Substitutions in a minibinder against an NADH:ubiquinone oxidoreductase subunit

The target was the NADH:ubiquinone oxidoreductase 30kDa subunit domain-containing protein from Thermoprotei.

Target sequence: MREEEIVEELKKKLGGVLKEVKIQRARRVTIVVDREHYKEVLKALKDMGVDFLEAITGVDAGDHFEVIAHVGRDISVAVKALVPKDDPRVDSVVDIFRGAELYEREAWEMLGIIFEGNPRLRRAFLPEDWPEGVYPLRKDYRPEHPKPLR

Starting binder sequence: QFDDEIFRRVEELLRNHPGARDRFLRFMRRLRVIYENTDDEETRENLEDEAERLFDFFRRYLAERR

The predicted pose of the binder on its target:
């Protein structure tokens, strides 16, 4: 399925919820949605045959978080969910892509973004004695010391 | 940026910590996937910042362990 066809089909099914749909370059599409439509767009892409989850990562964009899921093999579709920092949660997609579990855990662990429905939001990356509620990839994290690990 | 140099820096930093090294390299590769597949300048800058912050976090953490 070509990138133009993917974009056209998404606009037919979900055009009212897409804040941005852009063909970045050949075989590269970016979609921006508010967080409440993130899972819906990923499910539509899977139903269209874009069904390989390559990555999920969180981004601290300063005034909000972003959750970016990258799906596809030949065609690459980036789905960027806008997540407010004062309520940093988004639906988990582990029931759509089993491989999402670890990516979501890492984003939660490093940024504090909660993935509703992920059964294992617990540390996978940071040391055992890392303090609760401290998220080292947030822009407001103060690295003048990693906090004493006690 | 997400070229061979930052991956080489991670290899050097975590030479004696192979479990942590492997996890960190996997994380960096995931950031690289997103980075290489977006032209949005702000996103690319934020991902570069995240990669450098994570590297600096581990450098400080290892240097300051008791």
């Amino acid at each position: 399925m070509r990138e133009e066809e993917i974009v056209e089909e998404l606009k037919k099914k979900l055009g009212g919820v897409l804040k941005e749909v852009k063909i970045q370059r050949a075989r590269r599409v970016t979609i921006v949605v508010d967080r409440e439509h993130y899972k819906e767009v990923l499910k539509a892409l899977k139903d269209m045959g874009v069904d390989f989850l390559e990555a999920i990562t969180g981004v601290d964009a300063g005034d909000h978080f972003e959750v970016i899921a990258h799906v596809g093999r030949d065609i690459s579709v980036a789905v960027k969910a806008l997540v407010p920092k004062d309520d940093p949660r988004v639906d988990s997609v582990v029931d759509i892509f089993r491989g999402a579990e670890l990516y979501e855990r890492e984003a939660w662990e490093m940024l504090g973004i909660i993935f509703e429905g992920n059964p294992r939001l617990r540390r996978a990356f940071l040391p055992e004695d890392w303090p609760e509620g401290v998220y080292p990839l947030r822009k407001d994290y103060r690295p003048e010391h990693p906090k004493p690990l006690r | 940026q997400f070229d061979d140099e930052i991956f080489r820096r991670v290899e050097e930093l975590l030479r004696n910590h192979p479990g942590a090294r492997d996890r960190f390299l996997r994380f960096m590769r995931r950031l690289r996937v997103i980075y290489e597949n977006t032209d949005d300048e702000e996103t690319r800058e934020n991902l570069e910042d995240e990669a450098e912050r994570l590297f600096d976090f581990f450098r400080r953490y290892l240097a300051e362990r008791r």

All structures here were predicted, and the binding outcomes were computed from their interfaces rather than measured.

1. Introduced into the starting binder, phenylalanine 27 to glutamine was a predicted improvement for binding. Phe27, in helix 2, had rested against target Glu106 and Leu137, whereas glutamine only grazed Glu106, Met110 and Phe125. Binder Arg30 gained a hydrogen bond to target Thr57. A polar amide may have suited the acidic Glu106 better than a ring did. This mutant became the parent.

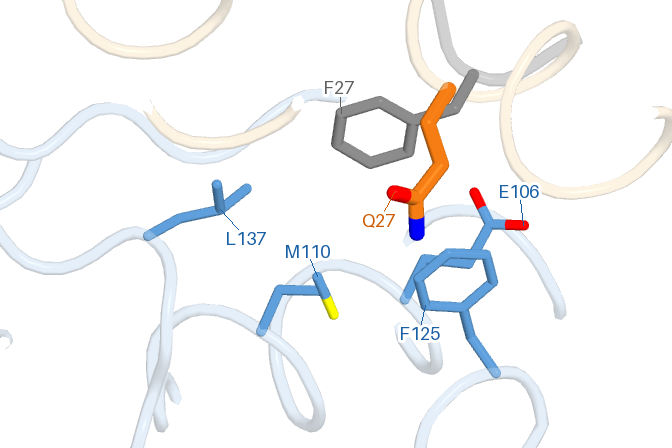
Phenylalanine 27 to glutamine near target Glu106, Met110, Phe125 and Leu137, with the old side chain gray, the new one orange and target residues blue. Throughout, dashed lines are the polar contacts of just the one model drawn; the text counts only contacts that most of the models share.

2. When it came to glutamic acid 64 to alanine, predicted binding stayed about where it was. This residue near the end of helix 3 gave up contact with target Pro148 and merely brushed Leu149, suggesting that the contact mattered little. The parent was kept.

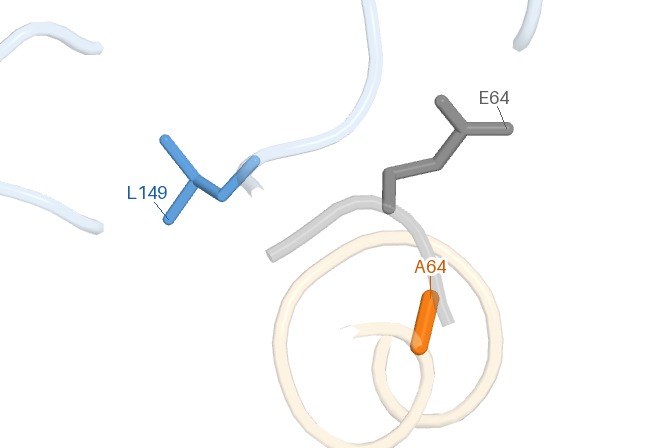
Glutamic acid 64 to alanine near target Leu149, with the old binder laid onto the new pose.

3. With arginine 23 to phenylalanine, arginine 30 to phenylalanine and arginine 60 to alanine, interaction with the target was predicted to be disfavoured. Phe23 spread over target Glu106, Met110, Phe125 and Leu137, but Ala60 lost touch with Pro143 and Pro148. Phe30 gave up arginine's hydrogen bond to target Thr57 and salt bridge to Glu106, lying instead against Glu54, Ala55, Thr57 and His70. The binder shifted, perhaps to accommodate that ring, and the mutant was discarded.

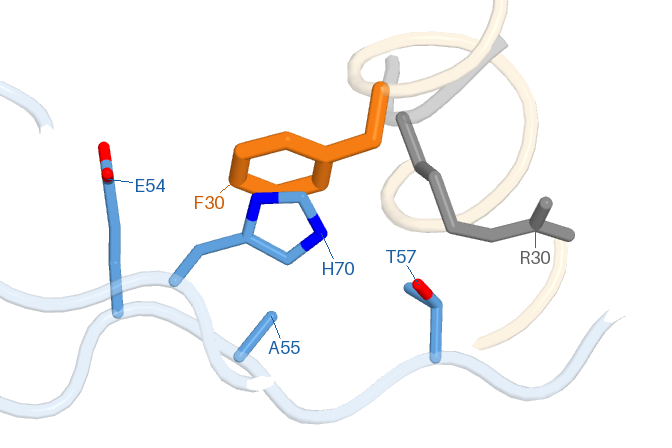
Arginine 30 to phenylalanine near target Glu54, Ala55, Thr57 and His70, with the old binder laid onto the new pose.

4. Glutamic acid 36 to tyrosine, together with leucine 47 to methionine, appeared to impair predicted binding severely. Tyr36 kept the backbone hydrogen bond to target Arg25, and Met47 still met target Val59. Some helix 2 contacts disappeared, including the hydrogen bond from Arg30 to target Thr57, but these hardly explained so large a loss. Neither substitution was kept.

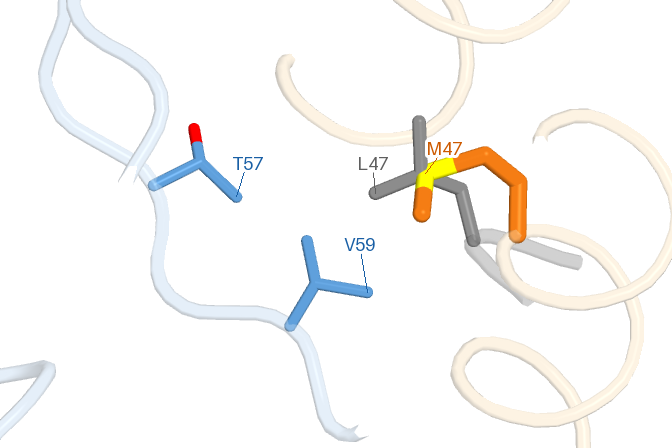
Leucine 47 to methionine near target Thr57 and Val59.

5. Introduced together, arginine 23 to phenylalanine and arginine 30 to asparagine were a predicted improvement for binding. Phe23 traded a hydrogen bond to the backbone of target Ala124 for contact with Glu106 and Met110, while still meeting Phe125. The compact Asn30 lay against target Ala55 and Tyr103. Its salt bridge was gone, but binder Gln27 now hydrogen-bonded to Glu106. Since mutant 3 also carried Phe23, its setback probably arose at position 30 or 60. The double mutant became the parent.

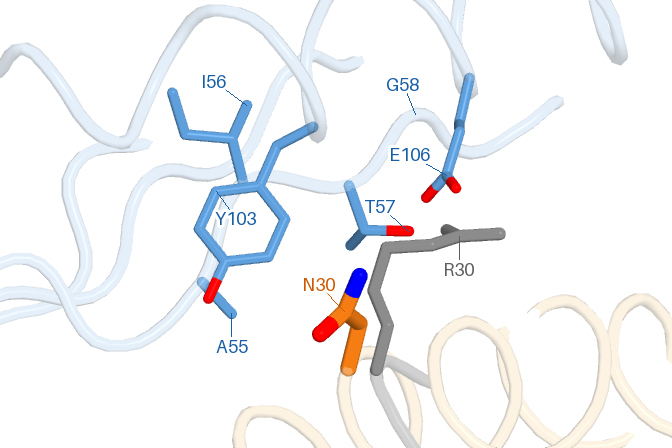
Arginine 30 to asparagine near target Ala55, Thr57, Tyr103 and Glu106.

6. As for asparagine 37 to alanine with glutamic acid 50 to serine, predicted binding stayed much the same. Ala37 lost the hydrogen bond to target Arg28 and leaned on His70, while Ser50 lost the bond to the backbone of target Asp60. New contacts, including a backbone hydrogen bond between binder Asn30 and target Thr57, may have compensated. The parent stood.

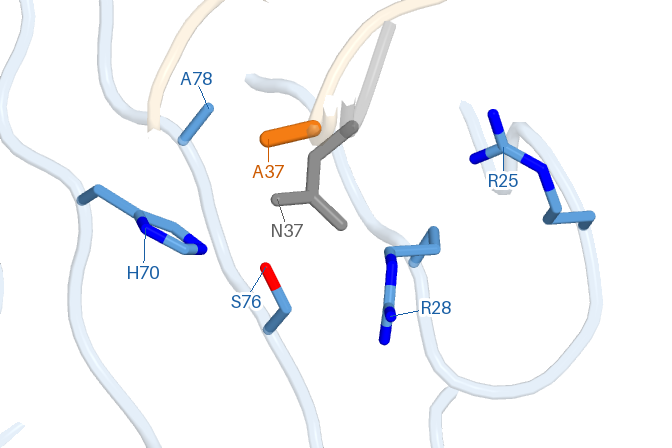
Asparagine 37 to alanine near target Arg25, Arg28 and His70.

7. With arginine 29 to lysine, leucine 31 to methionine and asparagine 46 to glutamine, the modelled interaction was essentially unaffected. Lys29 made no lasting contact, and Met31, like leucine, only skimmed target Thr57. The longer Gln46 settled against target Val59 and Ala61. These conservative substitutions preserved each residue's chemistry, and none was carried forward.

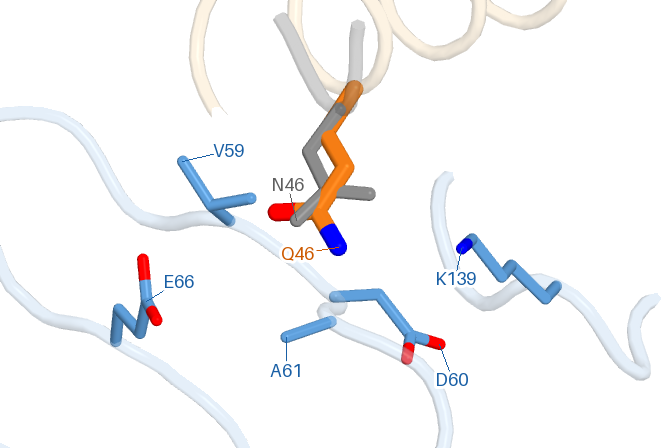
Asparagine 46 to glutamine near target Val59, Ala61 and Lys139.

8. Phenylalanine 23 to tyrosine, arginine 59 to histidine and glutamic acid 64 to glutamine together appeared to have little effect on predicted binding. Tyr23 kept the ring's contacts and added a hydrogen bond to target Glu109. Gln64 bonded to target His145, while position 59 remained peripheral. Binder Gln27, however, lost its bond to target Glu106, possibly cancelling these additions. The parent was retained.

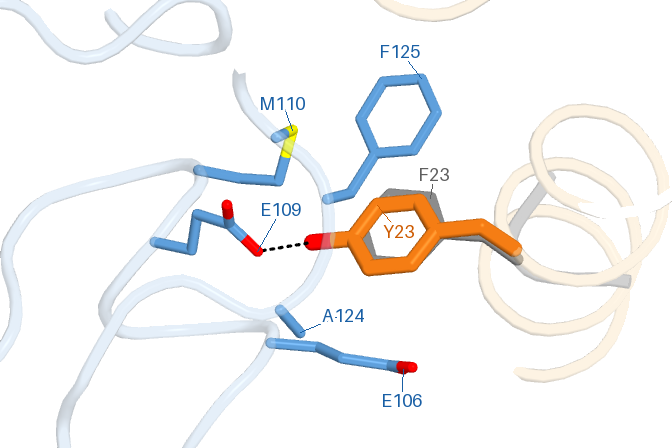
Phenylalanine 23 to tyrosine near target Glu106, Glu109, Met110 and Phe125.

9. Introduced into the parent, leucine 31 to glutamine and asparagine 46 to tyrosine were a major predicted setback for binding. The original residues had only lightly touched the target, Leu31 at Thr57 and Asn46 at Val59, Ala61 and Lys139. The mutant could not be placed reliably and was dropped. Glutamine may have disturbed hydrophobic packing around helix 2, or tyrosine may have been too bulky.

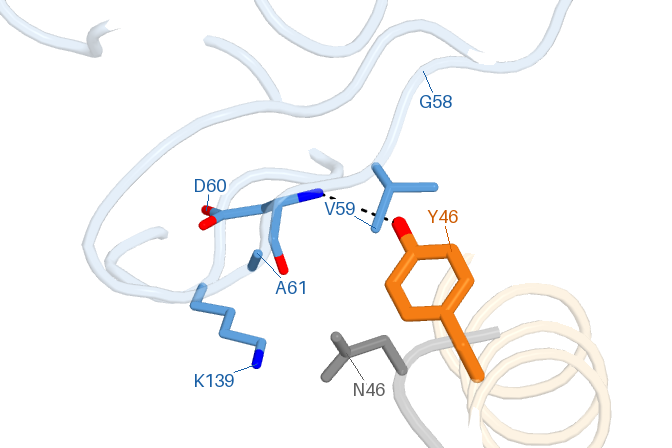
Asparagine 46 to tyrosine near target Val59, Asp60, Ala61 and Lys139.

10. When it came to arginine 53 to aspartic acid with phenylalanine 58 to tyrosine, predicted binding got much worse, and no dependable complex emerged. Arg53, in helix 3, had hydrogen-bonded to the backbone of target Leu137 and lain along Leu137 and Lys139, whereas Phe58 had no persistent contact. A short carboxylate could not donate that bond, which made position 53 the likelier, though unproven, cause. Both substitutions were discarded.

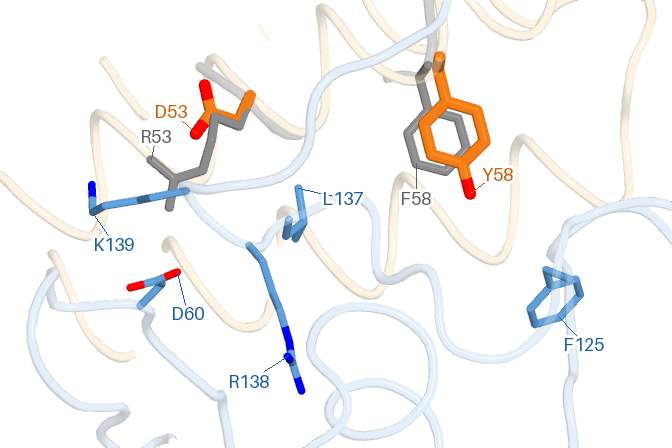
Arginine 53 to aspartic acid and phenylalanine 58 to tyrosine, with target Phe125, Leu137, Arg138 and Lys139.

11. With phenylalanine 23 to histidine, interaction with the target was predicted to be disfavoured. Histidine still met target Phe125 and gained a hydrogen bond to Glu106, but it lost Met110, and binder Gln27 lost its own bond to Glu106. The smaller, more polar ring probably covered this hydrophobic patch less well. Phe23 stayed.

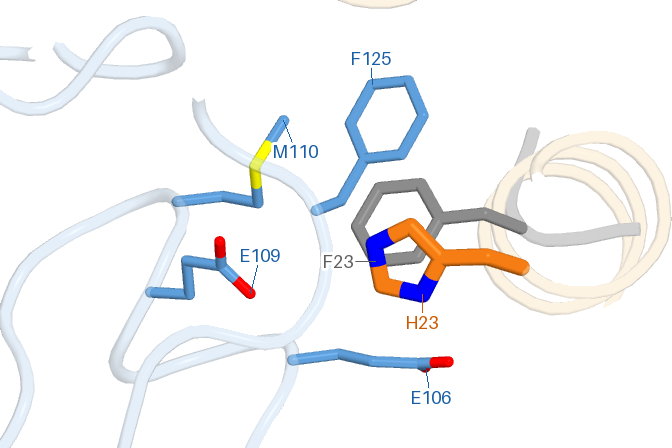
Phenylalanine 23 to histidine near target Glu106, Met110 and Phe125.

12. Glutamic acid 64 to aspartic acid appeared to make no real difference to predicted binding. The shorter acid lost a glancing contact with target His145, again suggesting that this position contributed little. The parent was unchanged.

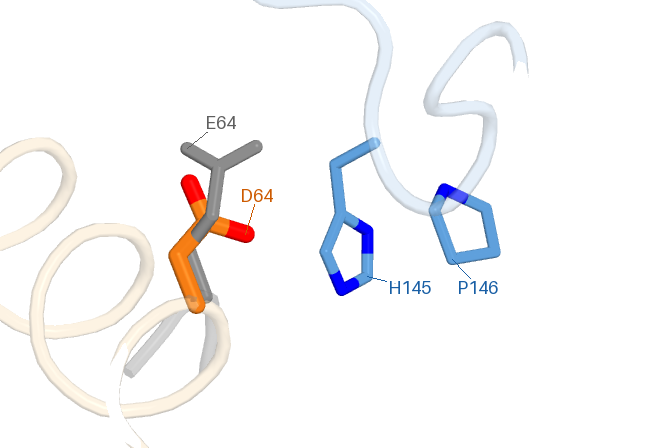
Glutamic acid 64 to aspartic acid near target His145 and Pro146.

13. Introduced alone, asparagine 37 to glutamine was a predicted setback for binding. Glutamine left target Arg28, met His70, and hydrogen-bonded to Arg25, Thr30 and the backbone of Val29, while binder Asn30 lost target Tyr103. Because alanine had been tolerated in mutant 6, the extra length seemed a likelier problem than losing Arg28. Asn37 was kept.

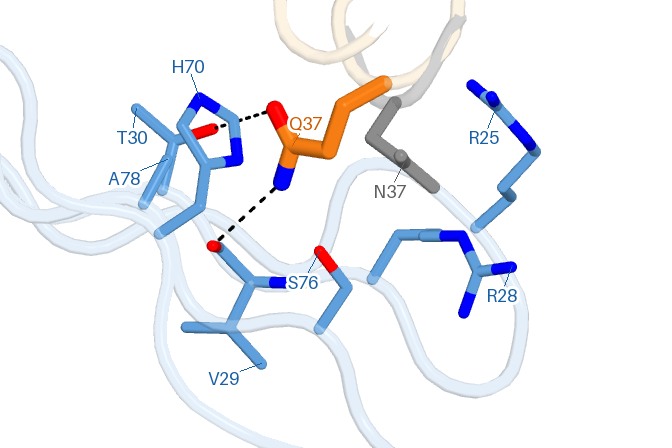
Asparagine 37 to glutamine near target Arg25, Arg28, Val29, Thr30 and His70.

14. As for leucine 31 to phenylalanine, valine 33 to leucine and glutamic acid 64 to alanine, predicted binding got better. Phe31 made firm contact with target Thr57, which leucine had only grazed, and Leu33 kept valine's partners, target Glu54 and His70. Ala64 had no regular partner and had been neutral in an earlier parent, so the larger hydrophobic residues probably helped by filling space against the target's strands. All three substitutions entered the new parent.

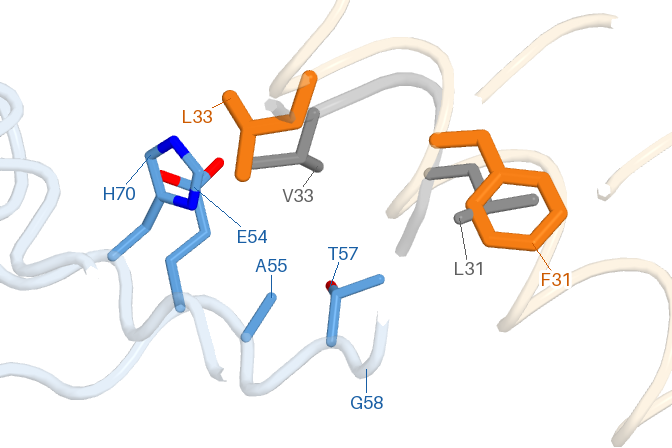
Leucine 31 to phenylalanine and valine 33 to leucine near target Glu54, Ala55, Thr57 and His70.

15. With asparagine 30 to phenylalanine, glutamic acid 50 to arginine and arginine 53 to isoleucine, the interaction was predicted to be strongly disfavoured, and the binder's placement became uncertain. Asn30 had fitted against target Ala55 and Thr57, while Glu50 and Arg53 had bonded to the backbone at target Asp60 and Leu137, respectively. Crowding at 30, positive charge at 50 near target Lys139, or the missing donor at 53 could each have been responsible. The parent stood.

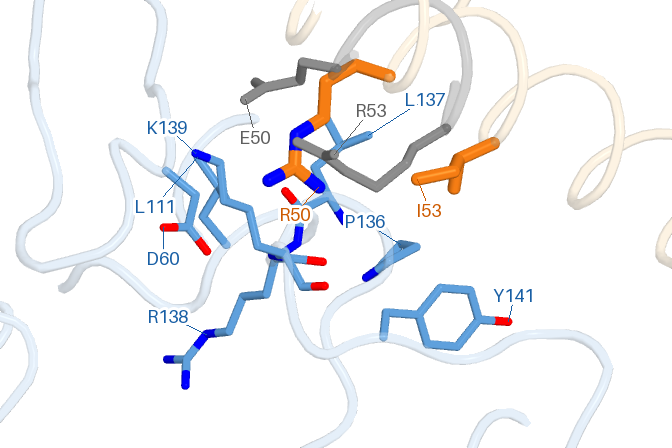
Glutamic acid 50 to arginine and arginine 53 to isoleucine near target Asp60, Leu137, Arg138 and Lys139.

16. Asparagine 46 to arginine, with aspartic acid 56 to serine, appeared to impair predicted binding greatly. Arg46 exchanged a hydrogen bond to target Lys139 for contact with Ala61 and a salt bridge to Glu66, and binder Arg53 stopped resting on target Leu137. Position 56 lost only a faint contact with target Pro148. A long, positive side chain may have fitted poorly beside Lys139, although the pair was not separated. The mutant was set aside.

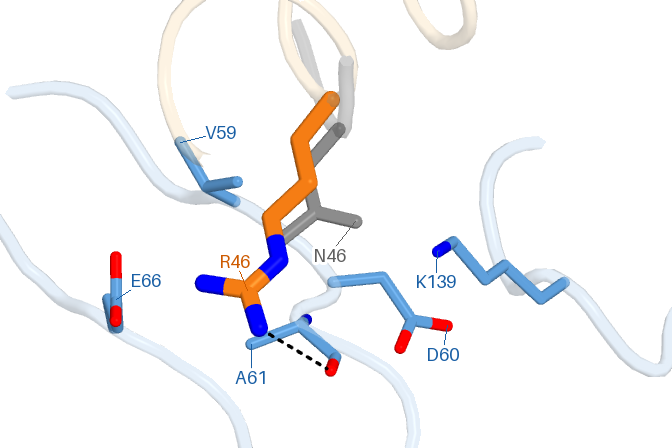
Asparagine 46 to arginine near target Ala61, Glu66 and Lys139.

17. Introduced by itself, arginine 60 to alanine was a neutral change for predicted binding. It removed contact with target Pro143 and hydrogen bonds to the backbone of His145 and Pro146, while binder Phe57 and Phe58 gained contact with target Phe125. This tolerance, though in a later parent, pointed to Phe30 as the problem in mutant 3. Arg60 remained.

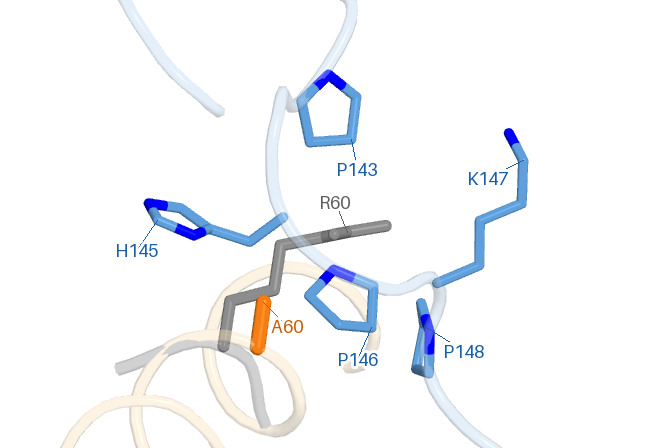
Arginine 60 to alanine near target Pro143, His145 and Pro146.

18. When it came to glycine 19 to arginine with phenylalanine 58 to methionine, predicted binding got better. Neither new residue consistently touched the target, so any effect was presumably indirect. Binder Phe24 gained contact with target Phe125, Arg26 with target Glu106, and Thr38 bonded to target Gln24. Replacing flexible glycine may have steadied helix 2, or methionine may have adjusted the binder's internal packing. This mutant became the parent.

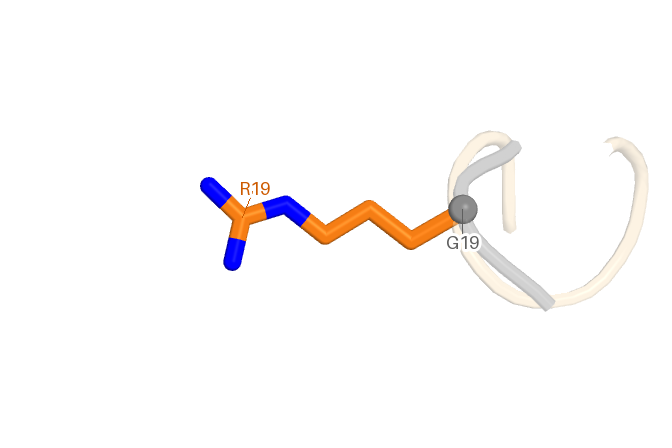
Glycine 19 to arginine, with no target residue close enough to be drawn.

19. With phenylalanine 23 to tryptophan and arginine 29 to phenylalanine, the modelled interaction was disfavoured. Trp23 kept target Met110 and Phe125 and hydrogen-bonded to Glu106, while position 29 still had no stable partner. Binder Arg26, however, lost target Leu102, Tyr103 and Glu106, perhaps displaced by one of the new rings. The parent was kept.

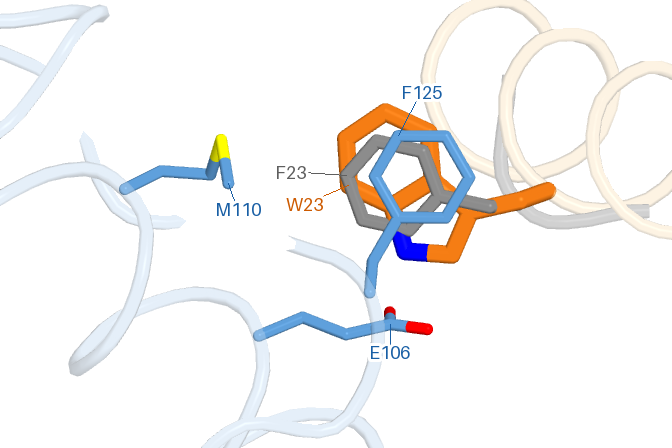
Phenylalanine 23 to tryptophan near target Glu106, Met110 and Phe125.

The best design overall was mutant 18, with a confidently modelled interface and far better predicted binding than the start. It carried Arg19, Phe23, Gln27, Asn30, Phe31, Leu33, Met58 and Ala64.

Final binder sequence: QFDDEIFRRVEELLRNHPRARDFFLRQMRNFRLIYENTDDEETRENLEDEAERLFDFMRRYLAARR

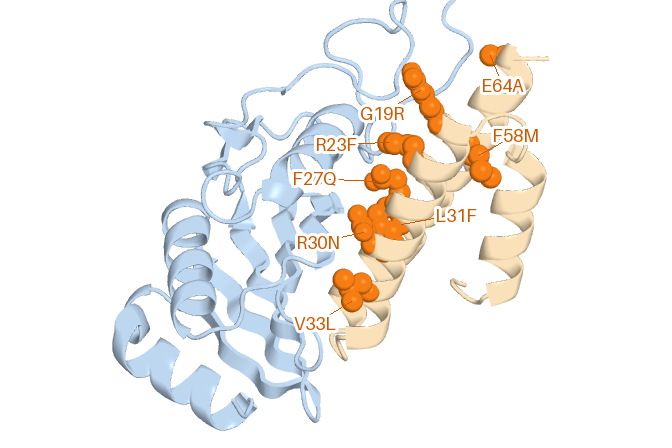
The final complex, with the target pale blue, the binder pale orange and the side chains that differ from the start shown as orange spheres.

The predictions favoured hydrophobic cover for two target regions. Binder Phe23, Phe24, Leu54, Phe57 and Tyr61 covered the patch around Met110, Phe125 and Leu137, with phenylalanine or tyrosine preferred at 23. Binder Phe31, Leu33 and Ile34 lay against the strands bearing Glu54, Thr57, Ile68 and His70, beside a small polar residue at 30. Target Glu106 was served by the hydrogen-bond donors Arg26 and Gln27. The predictions also favoured keeping a short residue at 37, an amide at 46 and arginine at 53, which reached the backbone of target Leu137. Positions 60 and 64 were tolerant.

Histidine at 23 and glutamine at 37 each lowered predicted binding alone. Tryptophan at 23, phenylalanine at 30, glutamine at 31, tyrosine or arginine at 46, arginine at 50, replacements of Arg53, and the pairing of Tyr36 with Met47 also seemed best avoided, though these were tested only in combination. Extra hydrogen bonds or salt bridges did not by themselves ensure better predicted binding.